# Shaping a minibinder against a Comamonadaceae hydrolase

A tryptophan, set in a strand beside a leucine and a histidine, is the landmark of the binding site on this Comamonadaceae hydrolase. The site also takes in acidic loops and a helix rich in arginine and aromatic residues. Every structure and binding outcome here is a computer prediction, not a measurement.

Target sequence: MRPLSGNGLLLLYLDFDGVLHHENVLWHPRIGAYLSAPEQYKIFQHIGLLETLLAPYPQVRIVLSTSWVRRYGCAKSAKQLGPRLRQRVLGATFHSRMDEDLFMELPRGQQVWEDVLRRKPRGWIALDDDGEGWPPESAGKFIQTHDKDGISHPEVLERLKAALEQLCSK

Starting binder, 77 residues: NLIEQFKQILEAVENNSGSSEELQQQLQEALAKLDSDDPEVKRLKRKFRKEFFMRNPSKEEIKKFLEELIAALEKAQ

The binder's helix 2 lies along the target strand, while helix 3 reaches the acidic loops and the target helix. All edits are to the binder.

## 1. Positions 46, 49 and 50

The edits p.Arg46Val, p.Arg49Tyr and p.Lys50Leu fall in helix 3. Arg46 forms a salt bridge with target Asp130, Arg49 with target Glu23 and Asp129, and Lys50 hydrogen-bonds to the target backbone at Met104 and Leu106. According to the prediction, they make the binder far worse at holding the target. No reliable pose emerges, plausibly because three positive charges vanish beside acidic loops.

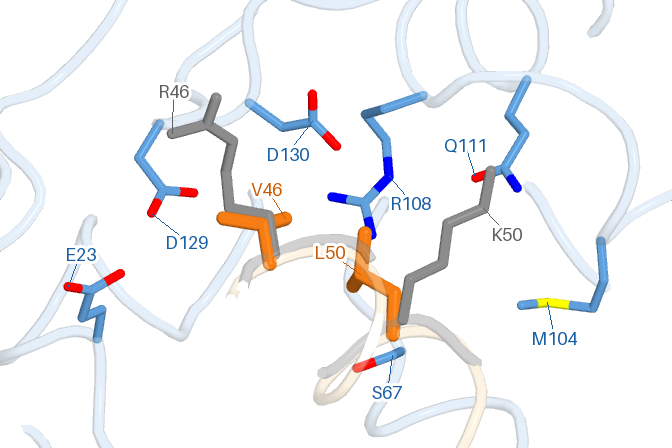
Edits p.Lys50Leu and p.Arg46Val overlaid on the earlier pose near target Met104 and Asp130, with old side chains gray, new ones orange and target residues blue. Only one of the repeated predictions is pictured each time, with dashes for its possible hydrogen bonds; the text follows the consensus of the predictions, so the two can differ.

## 2. Positions 29, 45 and 54

This design combines p.Glu29Trp, p.Lys45Met and p.Met54Gln. Glu29 grazes target Leu26, Lys45 pairs with target Glu23, and Met54 rests against target Trp68, Arg71 and Tyr72. The result is a large predicted affinity loss. The pose shifts, Trp29 finds no stable partner, and Gln54 moves to target Ser67, Arg70 and Met104. Uncharged Met45 cannot keep the salt bridge, which may contribute.

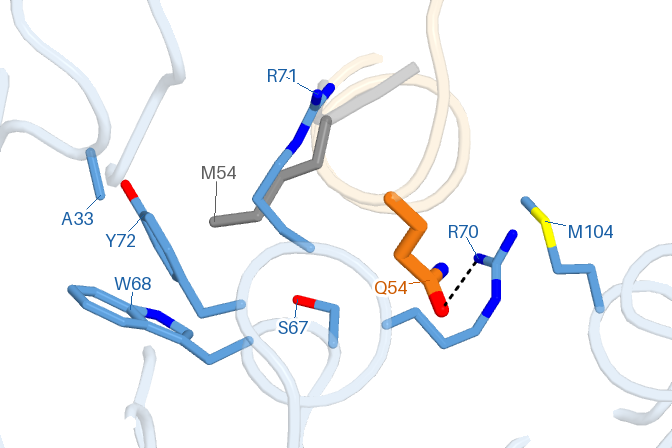
Edit p.Met54Gln with target Trp68, Arg70 and Met104.

## 3. Positions 9, 11 and 50

Here p.Ile9Leu and p.Glu11Ala lie outside the interface, while p.Lys50Arg replaces the lysine bonded to the target backbone. Predicted recognition of the target about equals that of the starting design, which is retained. Arg50 bridges to target Asp130 and Glu132, but binder Arg46 loses its own Asp130 bridge, so gain and loss may cancel.

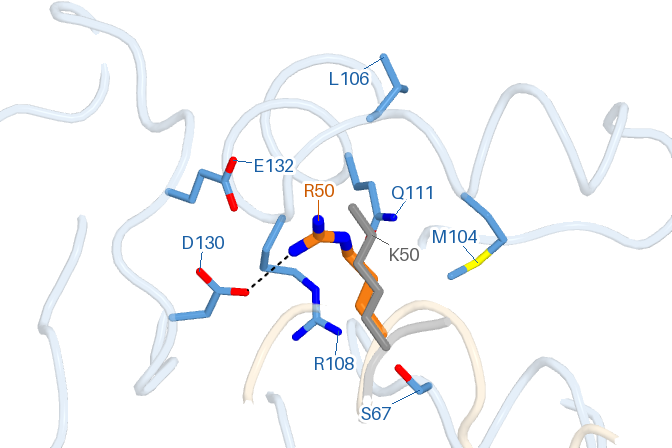
Edit p.Lys50Arg with target Asp130 and Glu132.

## 4. Positions 24, 50, 56 and 73

The edit p.Lys50Arg returns with p.Gln24Arg, p.Asn56Asp and p.Leu73Ile, which replace residues lacking stable target contacts. What they do is boost predicted binding, and all four carry forward. Arg24, in helix 2, lies against target Trp27 and hydrogen-bonds to its backbone, whereas Arg50 and Asp56 only brush the target. The added grip on the strand is a possible cause, though it is not isolated.

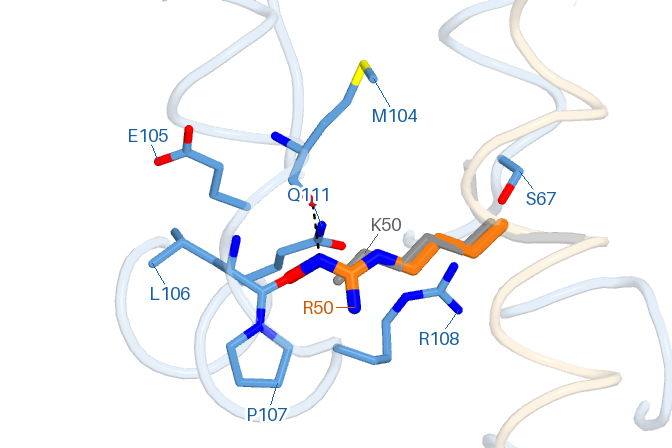
Edit p.Lys50Arg with target Met104 and Arg108.

## 5. Positions 35, 43, 50 and 56

The edits are p.Asp35Pro, p.Arg43Lys, p.Arg50Leu and p.Asp56Leu. Loop residue Asp35 pairs with target Lys148, and the others touch the target lightly. Under these edits, modelled binding is much worse than in design 4. Leu50 meets target Met104 and Leu56 meets target Trp27, but the salt bridges from binder positions 35 and 45 disappear. New nonpolar contact apparently fails to repay the lost charge pairs.

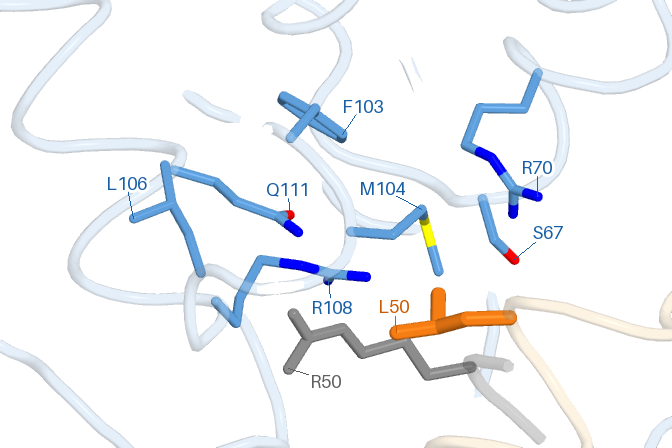
Edit p.Arg50Leu with target Arg70 and Met104.

## 6. Positions 28, 32, 43 and 46

This design carries p.Gln28Ile, p.Ala32Arg, p.Arg43Tyr and p.Arg46Gly. Gln28 hydrogen-bonds to the target's Trp27 backbone, Ala32 sits against target Asn24, Arg43 grazes target Glu132, and Arg46 leans on target Asp130. With these edits, the binder is expected to bind far less avidly. Its placement becomes uncertain; crowding at position 32 or a helix-weakening glycine could be responsible.

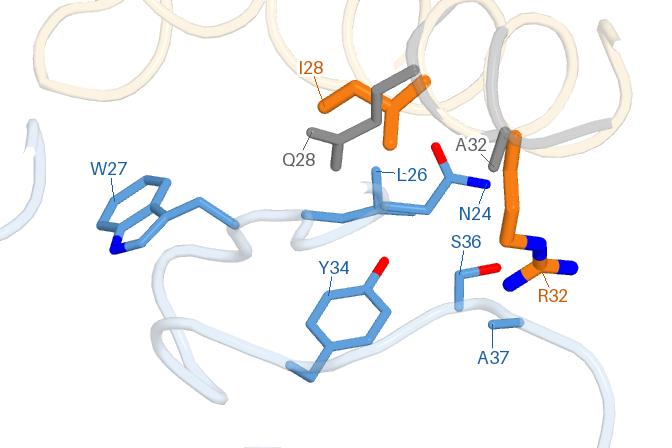
Edits p.Ala32Arg and p.Gln28Ile overlaid on the earlier pose near target Asn24, Leu26 and Trp27.

## 7. Positions 25, 35 and 53

Next come p.Gln25Thr, p.Asp35Gln and p.Phe53Tyr. Gln25 contacts target Trp27 and His28, Asp35 pairs with target Lys148, and Phe53 nestles among target residues including Trp27, Trp68 and Arg71. The prediction makes this binder much worse at holding the target. Thr25 disengages, Gln35 only skims Lys148, and Tyr53 lies against target Val25 and Leu26. Its hydroxyl may suit the pocket poorly, but the other losses could matter as much.

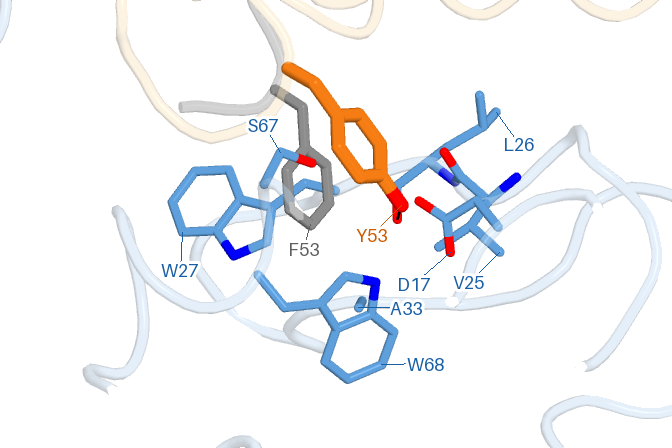
Edit p.Phe53Tyr with target Val25, Leu26 and Trp68.

## 8. Positions 21, 28 and 35

The edits p.Glu21Phe, p.Gln28Glu and p.Asp35Ala replace, respectively, a light contact with target Pro29 and Arg30, a partner of the target's Trp27 backbone, and the partner of target Lys148. This variant gives a large loss of predicted affinity. Phe21 reaches target His28 and Glu28 stays on target Leu26, but Ala35 makes no lasting contact. The backbone bond also goes, perhaps because glutamate lacks glutamine's side-chain hydrogen-bond donor.

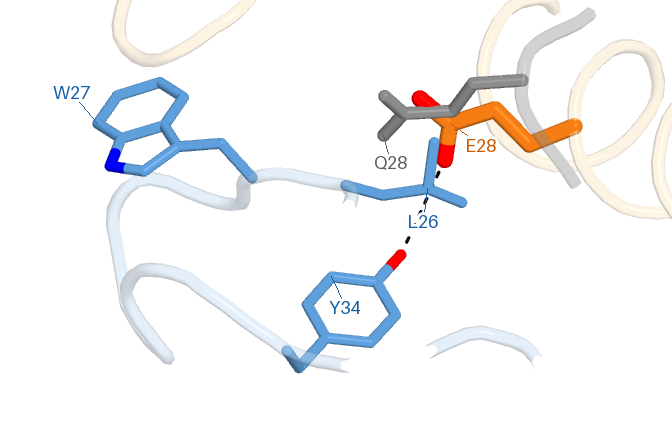
Edit p.Gln28Glu with target Leu26, Trp27 and Tyr34.

## 9. Positions 21, 25, 35 and 50

This design joins p.Glu21Gln, p.Gln25Asp, p.Asp35Ile and p.Arg50Leu. Gln25 holds the target strand and Asp35 holds target Lys148, while Glu21 and Arg50 make glancing contacts. Computed recognition is far poorer than in the best design so far. Without a dependable pose, contacts cannot explain why, although isoleucine cannot form the Lys148 salt bridge.

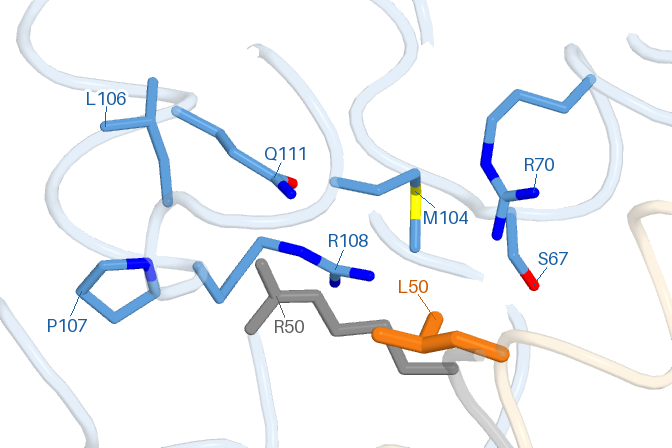
Edit p.Arg50Leu with target Met104 and Arg108.

## 10. Position 54

The single edit p.Met54Tyr replaces a helix 3 methionine resting on target Arg70 and Met104. Its effect is to boost predicted binding, making this the best design so far. Tyr54 keeps both partners, hydrogen-bonds to Arg70, and reaches target Arg71 and Glu100. A broad ring with a polar tip seems to suit this partly charged surface.

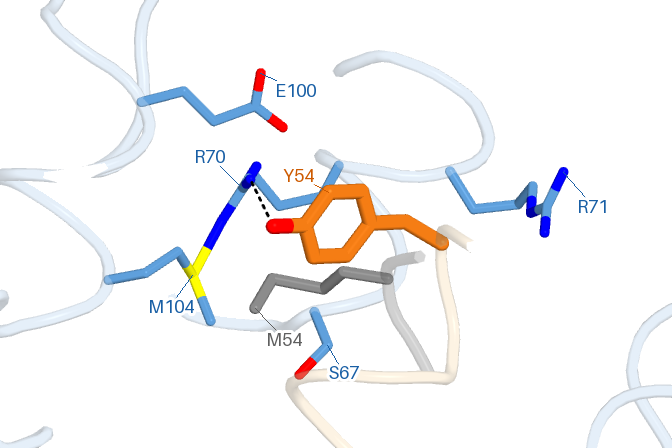
Edit p.Met54Tyr with target Arg70, Arg71, Glu100 and Met104.

## 11. Positions 42, 43, 46 and 50

Helix 3 receives p.Lys42Glu, p.Arg43Glu, p.Arg46Glu and p.Arg50Leu. Lys42 pairs with target Asp147, Arg43 grazes target Glu132, and both Arg46 and Arg50 pair with target Asp130. Under these edits, predicted binding is far worse than in design 10. No credible pose remains, probably because the new glutamates repel the acidic loops.

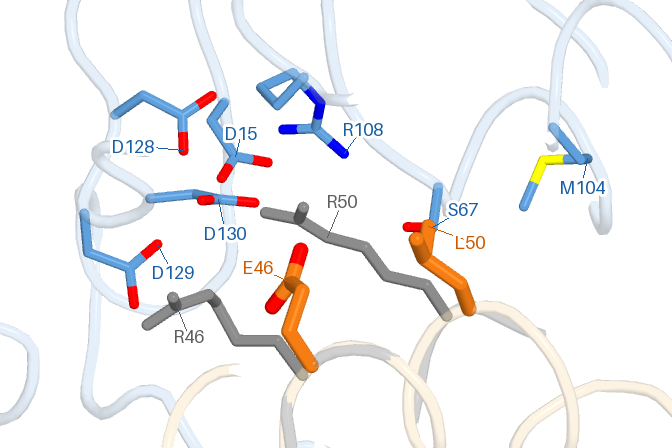
Edits p.Arg50Leu and p.Arg46Glu overlaid on the earlier pose near target Asp128, Asp129 and Asp130.

## 12. Positions 28, 32, 43 and 45

The edits are p.Gln28Leu, p.Ala32Thr, p.Arg43Tyr and p.Lys45Ser. Gln28 and Ala32 line the target strand, Arg43 skims target Glu132, and Lys45 pairs with target Glu23. So edited, the binder is predicted to bind much less avidly. Thr32 adds contact with target Leu26 and Ser36, but Leu28 loses the Trp27 backbone bond and Ser45 disengages. The polar losses likely outweigh the extra packing.

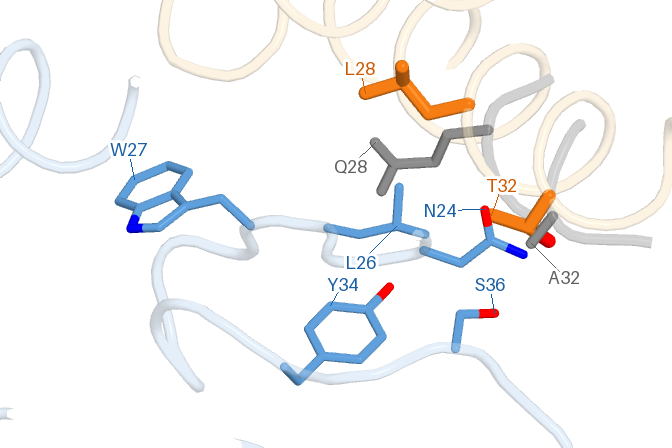
Edits p.Ala32Thr and p.Gln28Leu with target Asn24, Leu26 and Ser36.

## 13. Positions 53, 54, 69 and 75

Here p.Phe53Arg and p.Tyr54Met replace two rings lying against the target helix, while p.Leu69Ile and p.Lys75Ala sit outside the interface. According to the prediction, the binder holds the target about as well as design 10, which is retained. Arg53 bridges to target Asp17 and hydrogen-bonds to target Ser67 and the Val25 backbone. Met54 covers target Trp27, Trp68, Arg71 and Tyr72, possibly standing in for the lost phenylalanine.

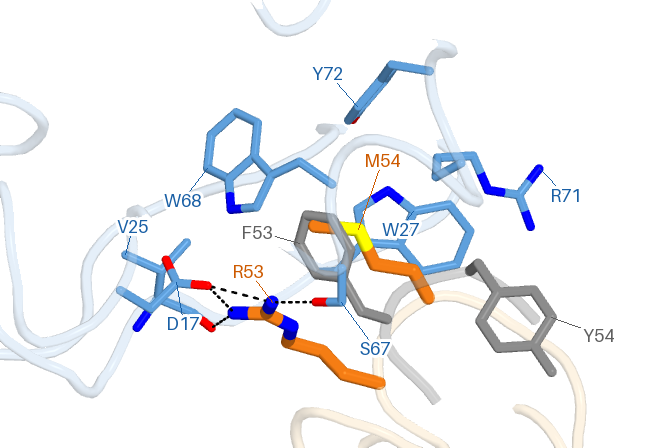
Edits p.Phe53Arg and p.Tyr54Met with target Asp17, Trp27 and Trp68.

## 14. Positions 20, 54 and 69

This design combines p.Ser20Glu, p.Tyr54Met and p.Leu69Ile. Of the old residues, only Tyr54 engages the target, around Arg70. The variant yields a predicted affinity gain over design 10 and carries forward. Met54 rests on target Ser67, Arg70 and Met104, while Glu20 and Ile69 have no stable partners. Elsewhere, binder Glu21 pairs with target Arg30 and binder Gln25 bonds to target Tyr34. Since tyrosine outperforms methionine as a lone edit, the gain probably arises indirectly from the other two edits.

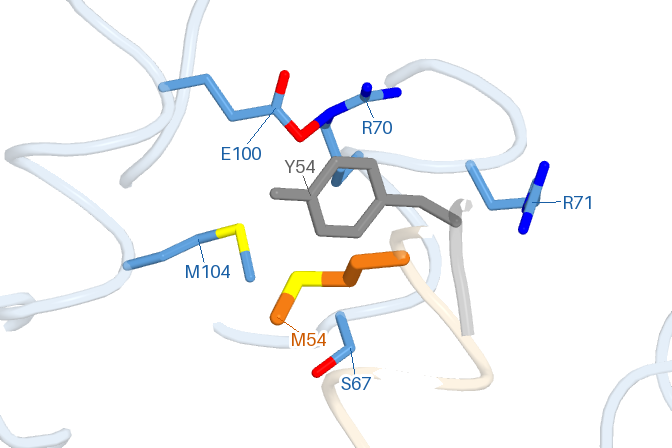
Edit p.Tyr54Met with target Ser67, Arg70 and Met104.

## 15. Positions 5, 27 and 65

The edits p.Gln5Glu, p.Leu27Val and p.Phe65Tyr alter residues in helices 1, 2 and 4 that lack stable target contacts. Predicted recognition improves over the best design so far, and the edits are kept. The new residues do not engage the target either, so contacts leave the gain unexplained.

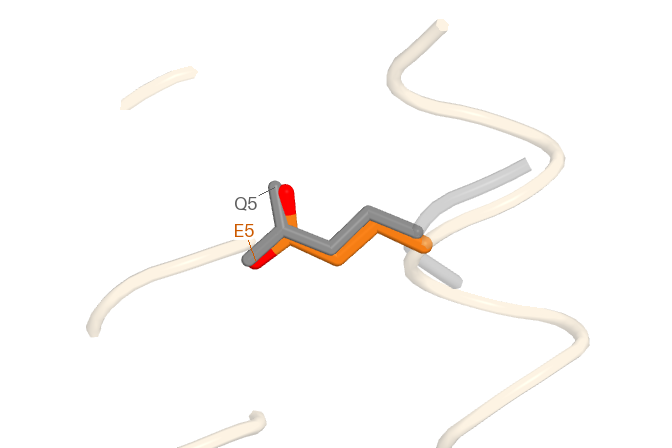
Edit p.Gln5Glu, with no target residue near enough to draw.

## What the target asks of a binder

Design 15 is the best overall, with far better predicted binding than the start. It carries p.Gln5Glu, p.Ser20Glu, p.Gln24Arg, p.Leu27Val, p.Lys50Arg, p.Asn56Asp, p.Phe65Tyr, p.Leu69Ile and p.Leu73Ile.

Final sequence: NLIEEFKQILEAVENNSGSEEELRQQVQEALAKLDSDDPEVKRLKRKFRREFFMRDPSKEEIKKYLEEIIAAIEKAQ

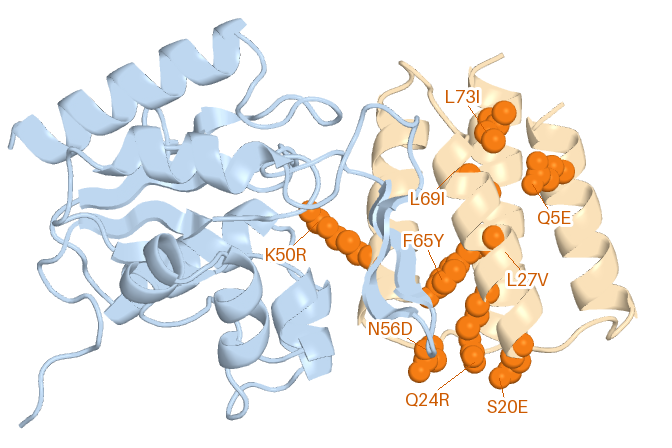
The final complex, with the target pale blue, the binder pale orange and side chains that differ from the start as orange spheres.

Along the target strand, the predictions favor hydrogen-bonding glutamines at binder positions 25 and 28. Facing the acidic loops, they favor lysine or arginine at binder positions 42, 45, 46, 49 and 50. Acidic binder residues 21, 35 and 56 complement target Arg30, Lys148 and Arg71, respectively. Against the target helix, the predictions favor binder Phe53 beside methionine or tyrosine at 54, with Arg53 tolerated in one combination.

They disfavor designs that strip or reverse the positive charge of helix 3, replace binder Asp35, or trade strand hydrogen bonds for nonpolar packing. Because these edits come in groups, the evidence is firmer for the overall pattern than for any single position.